The target was a YheU family protein from Gammaproteobacteria.

Target sequence: MGQLNIPWQELSKDALDGVIQEFVTREGTEYGALEVSMADKCHQVRQQLERGEALITFDESTQSCSIVPVG

Starting nanobody, numbered sequentially along the chain: QVQLVESGGGMVQPGGSLRLSCAASGFTSDTYFESWVRRAPGKGPEWVSVILSRRGYISYADSVEGRFTISRDNAKNTLYLQMNSLKPEDTALYYCARLEFSGSGFPRDYWGQGTQVTVSS

Predicted starting complex, target first:
Amino acid sequence: MGQLNIPWQELSKDALDGVIQEFVTREGTEYGALEVSMADKCHQVRQQLERGEALITFDESTQSCSIVPVG
Amino acid sequence: QVQLVESGGGMVQPGGSLRLSCAASGFTSDTYFESWVRRAPGKGPEWVSVILSRRGYISYADSVEGRFTISRDNAKNTLYLQMNSLKPEDTALYYCARLEFSGSGFPRDYWGQGTQVTVSS
Repeated sequence: MGQLNIPWQELSKDALDGVIQEFVTREGTEYGALEVSMADKCHQVRQQLERGEALITFDESTQSCSIVPVG
Repeated sequence: QVQLVESGGGMVQPGGSLRLSCAASGFTSDTYFESWVRRAPGKGPEWVSVILSRRGYISYADSVEGRFTISRDNAKNTLYLQMNSLKPEDTALYYCARLEFSGSGFPRDYWGQGTQVTVSS
């Protein structure tokens, strides 16, 4: 079973926000040197998606979405 | 209770055609991806085609592009797969699957029981 690319434009606002928030929560457990709020991290990810710098993928084996950089 | 029921499988000679149907019921999400997945004898699942609910974007595996057409009848809540120019390697159990999205960020994955397609001379 491979990964499925999910065009961010195909998700409703609530679904997209949910995917971004879940990803940031899962990946944002590391402590950084600067305080960056959950909202700021989610905004950065949304901007990356809107600029075509990142893609959403769904992995059937893990039943989860990931947001991966283009290139 | 949600349900996906496939039908339309059967035996056909190479070069022939079949149309599969997948009737959906009980689903309430307006954001979902519906797909056809197949399992050939002794092999793992292979993604065949997907259609996205909001804008109707369609994608196909390279092995079936140009021969298979996915479509949906929203009034009947039914997904179709038109399979033309069938080859023996298309022999498989074909499942429809539905991936639903919500504000939780955790998609829900649903599967039908499958319908057998056999292509042999």

All structures and outcomes here were predicted by a model, and none was tested experimentally.

## Round 1: Pro107→Ala

Pro107→Ala, in the binder's CDR3, lowered predicted affinity, so the starting design remained the incumbent. Neither version could be placed reliably on the target, leaving no contacts to explain the difference.

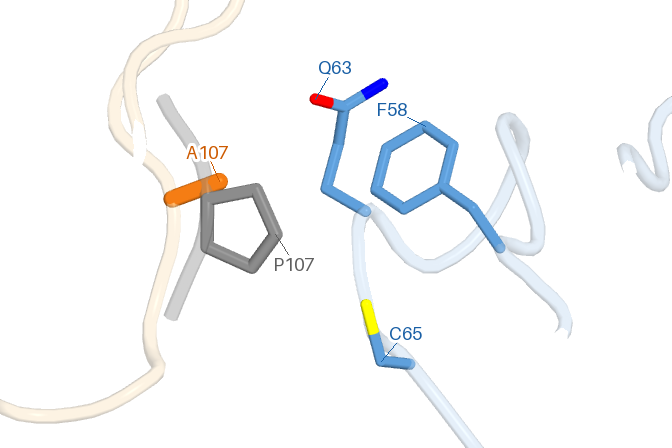
Pro107→Ala, with the old side chain in gray, the new one in orange, and target Phe58, Gln63 and Cys65 in blue. Each close-up shows one of several predicted models, with close polar atoms joined by dashes; some don't hold up in repeat predictions, and the text doesn't count them.

## Round 2: Phe33→Leu and Ser102→Gly

The calculation disfavored Phe33→Leu in CDR1 combined with Ser102→Gly in CDR3. The pair removed an aromatic ring and a hydroxyl, but the binding mode stayed uncertain and neither substitution could be singled out.

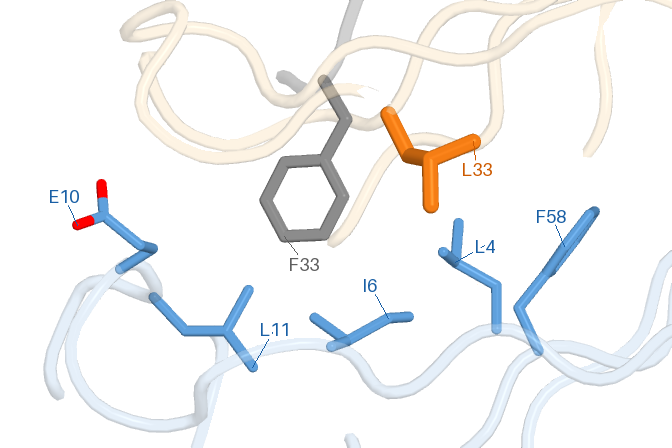
Phe33→Leu, shown with target Leu4, Ile6, Leu11 and Phe58.

## Round 3: Phe106→Arg and Pro107→Ala

With Phe106→Arg and Pro107→Ala together in CDR3, predicted affinity was lower than for the starting design. Again the model offered no dependable interface to interpret.

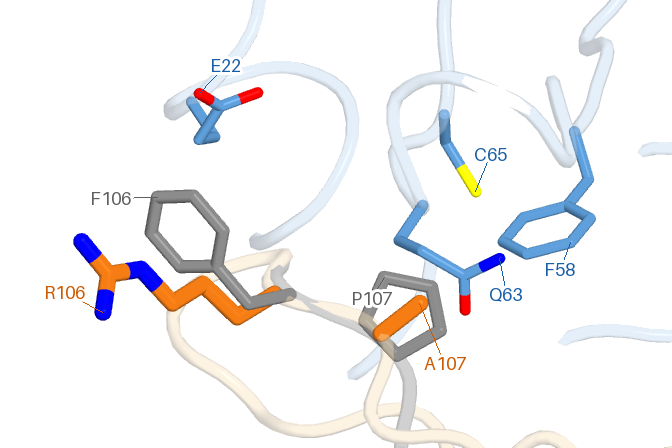
Phe106→Arg and Pro107→Ala, with target Glu22, Phe58, Gln63 and Cys65.

## Round 4: Phe106→Arg

Phe106→Arg alone gave higher predicted affinity and became the incumbent. The binder now took a well-defined position, with Arg106 lying against target Glu22 in a salt bridge. That pairing, unavailable to phenylalanine, probably outweighed the like charge of nearby target Arg26. The comparison also identified Ala107 as the liability in round 3.

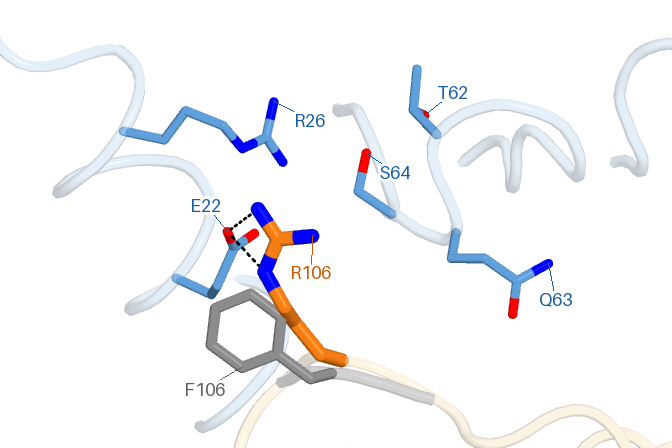
Phe106→Arg, with target Glu22, Arg26, Thr62 and Gln63.

## Round 5: Phe33→Leu and Gly105→Arg

Phe33→Leu with Gly105→Arg in CDR3 was strongly disfavored by the calculation. Phe33 had rested on target Ile6, while Gly105 had grazed target Gly18, Val19, Glu22 and Cys65. The variant no longer docked convincingly, perhaps because arginine crowded that helix, the ring was missed, or both.

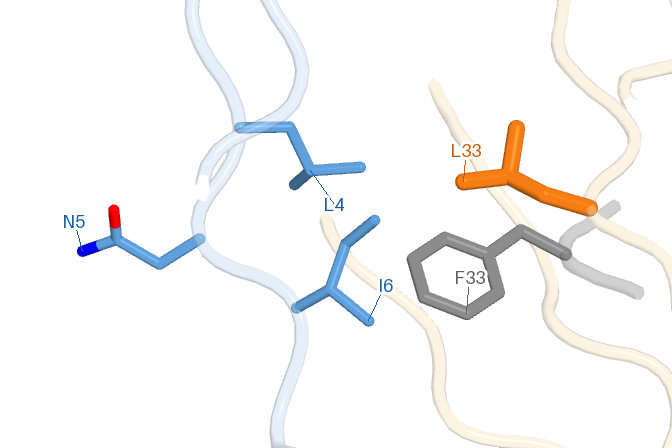
Phe33→Leu, with target Leu4, Asn5 and Ile6.

## Round 6: Gly103→Ser

Predicted affinity rose with Gly103→Ser in CDR3, and the substitution was kept. Glycine had only skimmed the target helix at Asp14, Ala15 and Gly18, whereas serine packed against Asp14. Its small side chain may have filled a gap or steadied the loop.

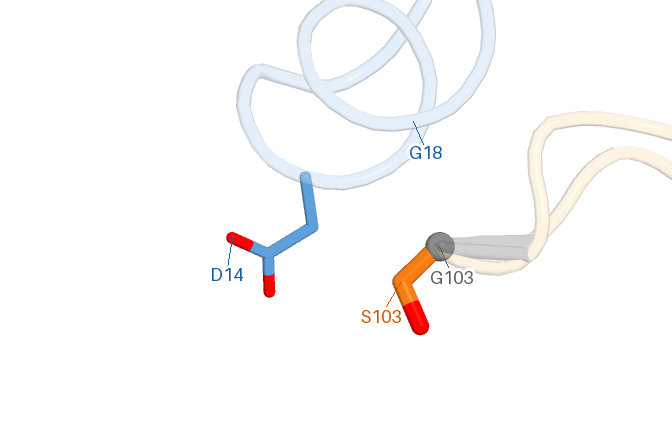
Gly103→Ser, with target Asp14 and Gly18.

## Round 7: Ser104→Tyr

At the next CDR3 position, Ser104→Tyr gave much lower predicted affinity. Serine had made glancing contact with target Gly18 and Glu22, and the tyrosine variant had no reliable placement. A bulky ring may not suit a loop running so close to the helix.

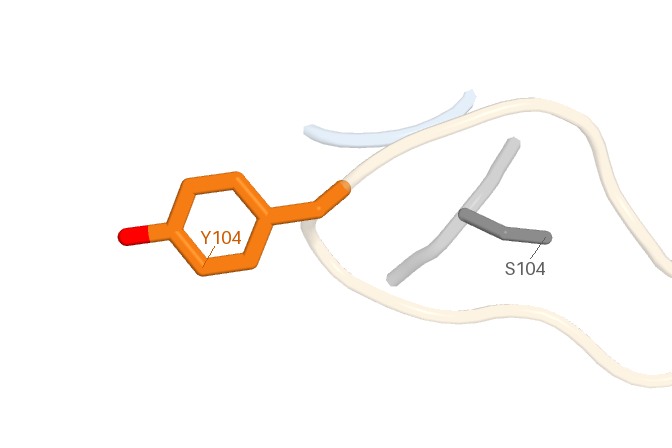
Ser104→Tyr, with no target residue near enough to draw.

## Round 8: Phe33→Tyr and Leu52→His

The calculation strongly disfavored Phe33→Tyr paired with Leu52→His in CDR2. In the incumbent, Phe33 sat against target Ile6, Pro7 and Leu11, and Leu52 against target Glu10. The variant lost its defined binding mode. Both substitutions added polarity around a hydrophobic patch, a plausible cause that could not be assigned to either.

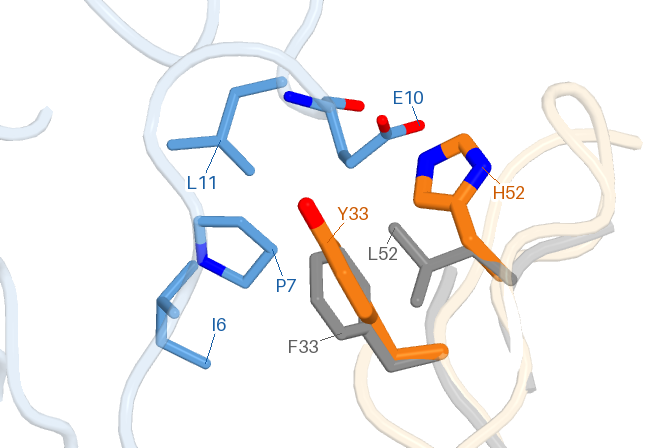
Phe33→Tyr and Leu52→His, overlaid on the earlier design's pose, with target Ile6, Pro7, Glu10 and Leu11.

## Round 9: Leu99→Lys and Pro107→Tyr

Leu99→Lys and Pro107→Tyr, both in CDR3, sharply lowered predicted affinity. Both original residues had contacted target Phe58, with Pro107 also reaching target Cys65, and the variant could not be positioned with confidence. A charge beside this nonpolar surface, or the loss of proline's compact, rigid ring, could have been responsible.

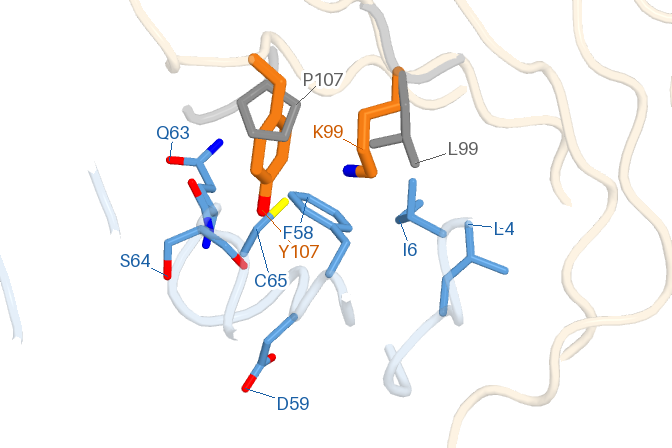
Leu99→Lys and Pro107→Tyr, overlaid on the earlier design's pose, with target residues including Phe58, Gln63 and Cys65.

## Round 10: Thr31→Asp and Leu99→Trp

Thr31→Asp in CDR1 with Leu99→Trp was favored by the calculation, and both joined Ser103 and Arg106 in the incumbent. Asp31 hydrogen-bonded to target Ser12, which threonine had scarcely reached. Trp99 kept the contact with target Phe58 and extended to Glu60. Elsewhere, Phe33 traded target Pro7 for Leu4 and Phe58, and Ser103 left target Asp14. Either substitution could have supplied the gain.

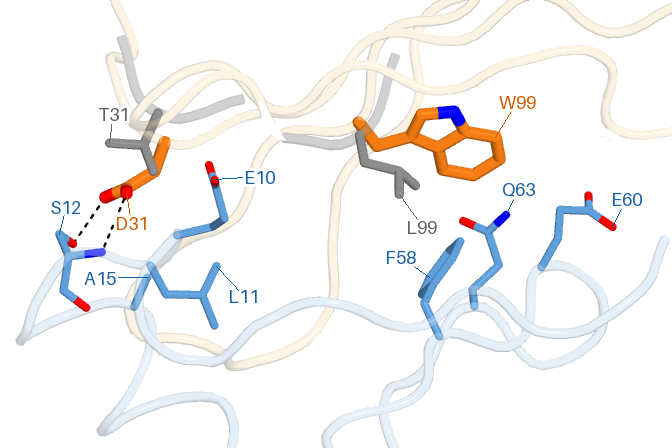
Thr31→Asp and Leu99→Trp, with target residues including Ser12, Phe58 and Glu60.

## Round 11: Asp31→Ser and Leu52→Asn

Predicted affinity was far lower after Asp31→Ser and Leu52→Asn. Ser31 still hydrogen-bonded to target Ser12 and added contacts with its backbone and with target Leu11. Asn52 kept target Glu10 but lost Ile6, and the binder's Arg55 lost its backbone hydrogen bond to Glu10. This suggested a disturbed CDR2, although the two substitutions were not separated.

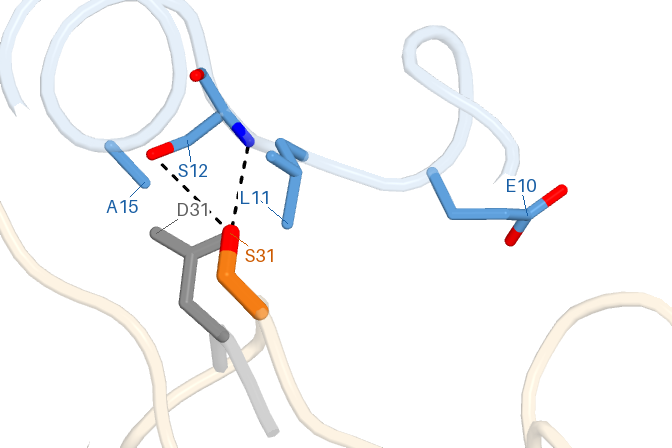
Asp31→Ser, with target Glu10, Leu11, Ser12 and Ala15.

## Round 12: Phe33→Val and Arg106→Tyr

Combining Phe33→Val with Arg106→Tyr caused a large drop in predicted affinity. Valine made no lasting contact where the ring had met target Leu4, Ile6 and Phe58. Tyr106 packed against target Glu22 and Cys65 and hydrogen-bonded to the latter's backbone, but the salt bridge was gone. Framework contacts with target Met1 also disappeared, so several losses may have contributed.

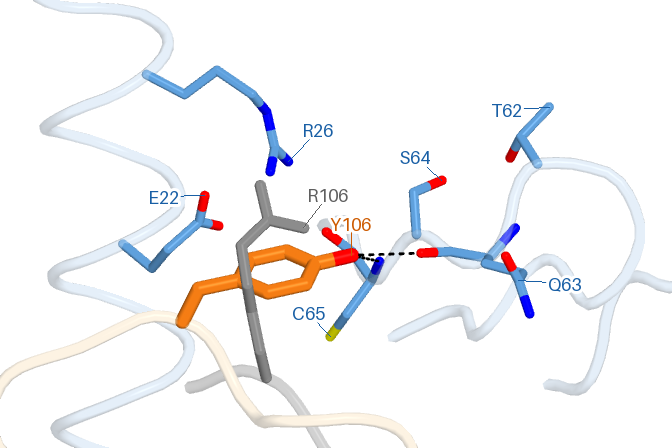
Arg106→Tyr, with target residues including Glu22, Arg26 and Cys65.

## Round 13: Trp99→Lys

Trp99→Lys was heavily disfavored by the calculation. Lysine still touched target Phe58 and even formed a salt bridge with target Glu60, but framework Val37 and Trp47 lost contact with the target's N-terminus. The ion pair apparently could not make up for hydrophobic bulk beside Phe58.

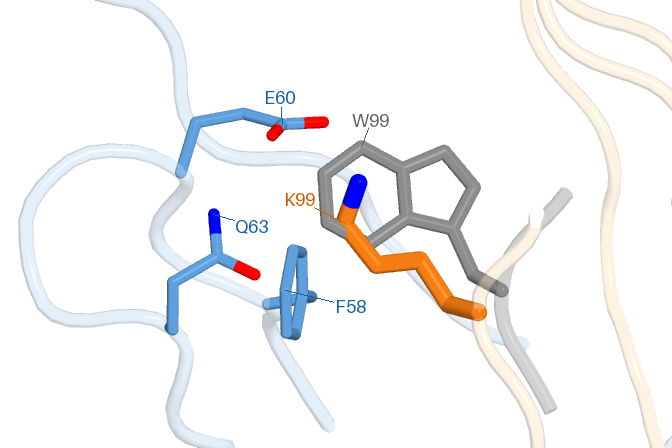
Trp99→Lys, with target Phe58, Glu60 and Gln63.

## Round 14: Leu52→Gly and Trp99→Leu

Leu52→Gly with Trp99→Leu yielded higher predicted affinity, and both were carried forward. Each made less contact: Gly52 only brushed target Glu10, and the restored Leu99 kept target Phe58 but not Glu60. Phe33, however, shifted from target Leu4 and Phe58 onto Pro7, Glu10 and Leu11. Glycine may have made room for that ring, though its effect was not isolated.

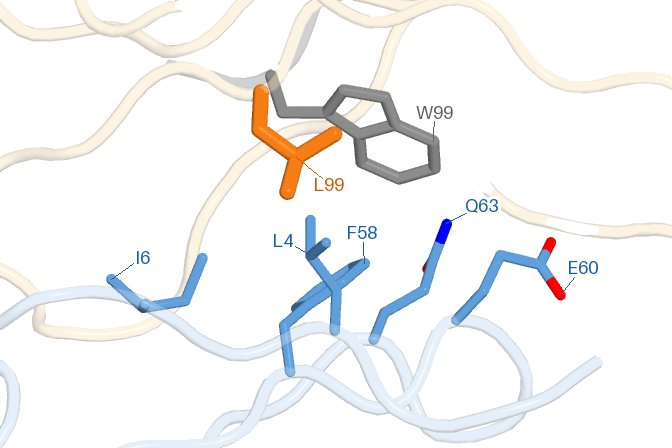
Trp99→Leu, with target Leu4, Ile6, Phe58 and Glu60.

## Round 15: Arg106→Gln

Arg106→Gln reduced predicted affinity and was not kept. Arginine had combined its salt bridge to target Glu22 with hydrogen bonds to the backbone of target Thr62 and Gln63. The shorter, neutral glutamine held no consistent contact, suggesting that charge and reach mattered here.

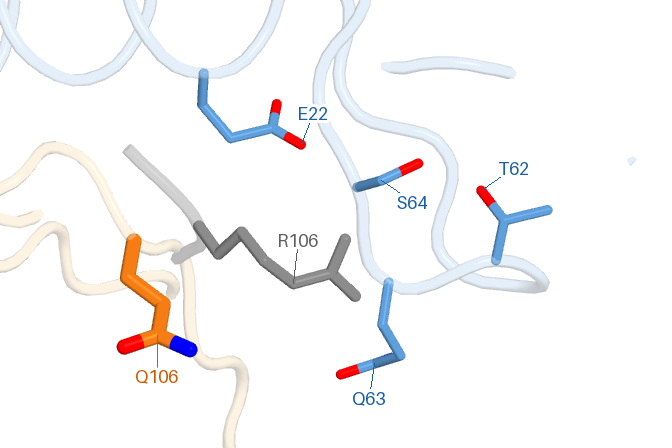
Arg106→Gln, with target Glu22, Thr62, Gln63 and Ser64.

## Round 16: Gly105→Ala

The calculation disfavored Gly105→Ala, leaving the incumbent unchanged. Glycine had lightly touched target Gly18, Val19 and Glu22, whereas alanine found no stable partner. Asp31 gained some packing, but Trp47 lost target Phe58 and Arg106 lost its bond to target Thr62. Even a methyl group may have displaced the loop.

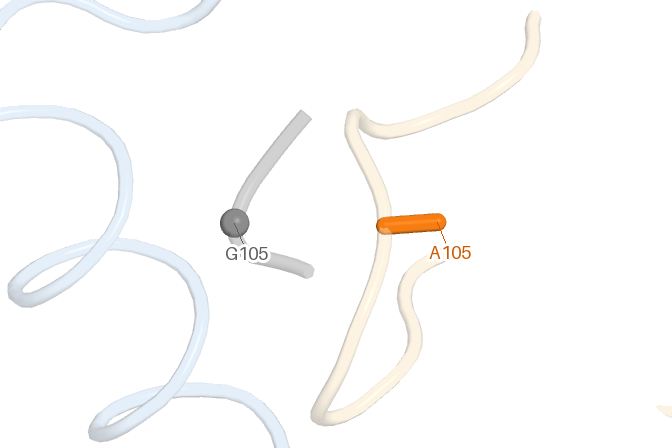
Gly105→Ala, with the old binder overlaid on the new pose and no target residue near enough to draw.

## The resulting design

The best design of the series came from round 14, with predicted affinity far higher than the start's and a confidently modelled interface. It carried Thr31→Asp, Leu52→Gly, Gly103→Ser and Phe106→Arg.

Final sequence: QVQLVESGGGMVQPGGSLRLSCAASGFTSDDYFESWVRRAPGKGPEWVSVIGSRRGYISYADSVEGRFTISRDNAKNTLYLQMNSLKPEDTALYYCARLEFSSSGRPRDYWGQGTQVTVSS

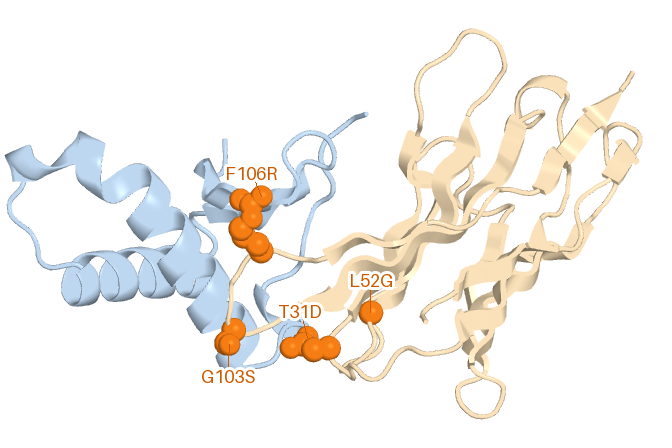
The final complex, with the target in pale blue, the binder in pale orange and side chains that differ from the start as orange spheres.

## What this target wants

The predictions favored a hydrophobic center. Binder Phe33 and Phe101 covered target Ile6 and Leu11, Leu99 and Pro107 met target Phe58, and framework Trp47 contacted target Met1, Leu4 and Phe58. Leucine and tryptophan both appeared at position 99 in favored designs.

Around that center, the predictions favored specific polar partners, most clearly Arg106 for target Glu22. Asp31 hydrogen-bonded to target Ser12, and the CDR2 backbone to target Glu10. Small residues suited the stretch facing the target helix, with serine at 103 and 104 and glycine at 105.

The calculation argued against lysine at 99, added bulk at 104 or 105, and replacing Arg106 or Pro107. Every replacement of Phe33 was also disfavored, as were histidine and asparagine at 52, but that evidence, like the support for Asp31 and Gly52, came only from paired substitutions.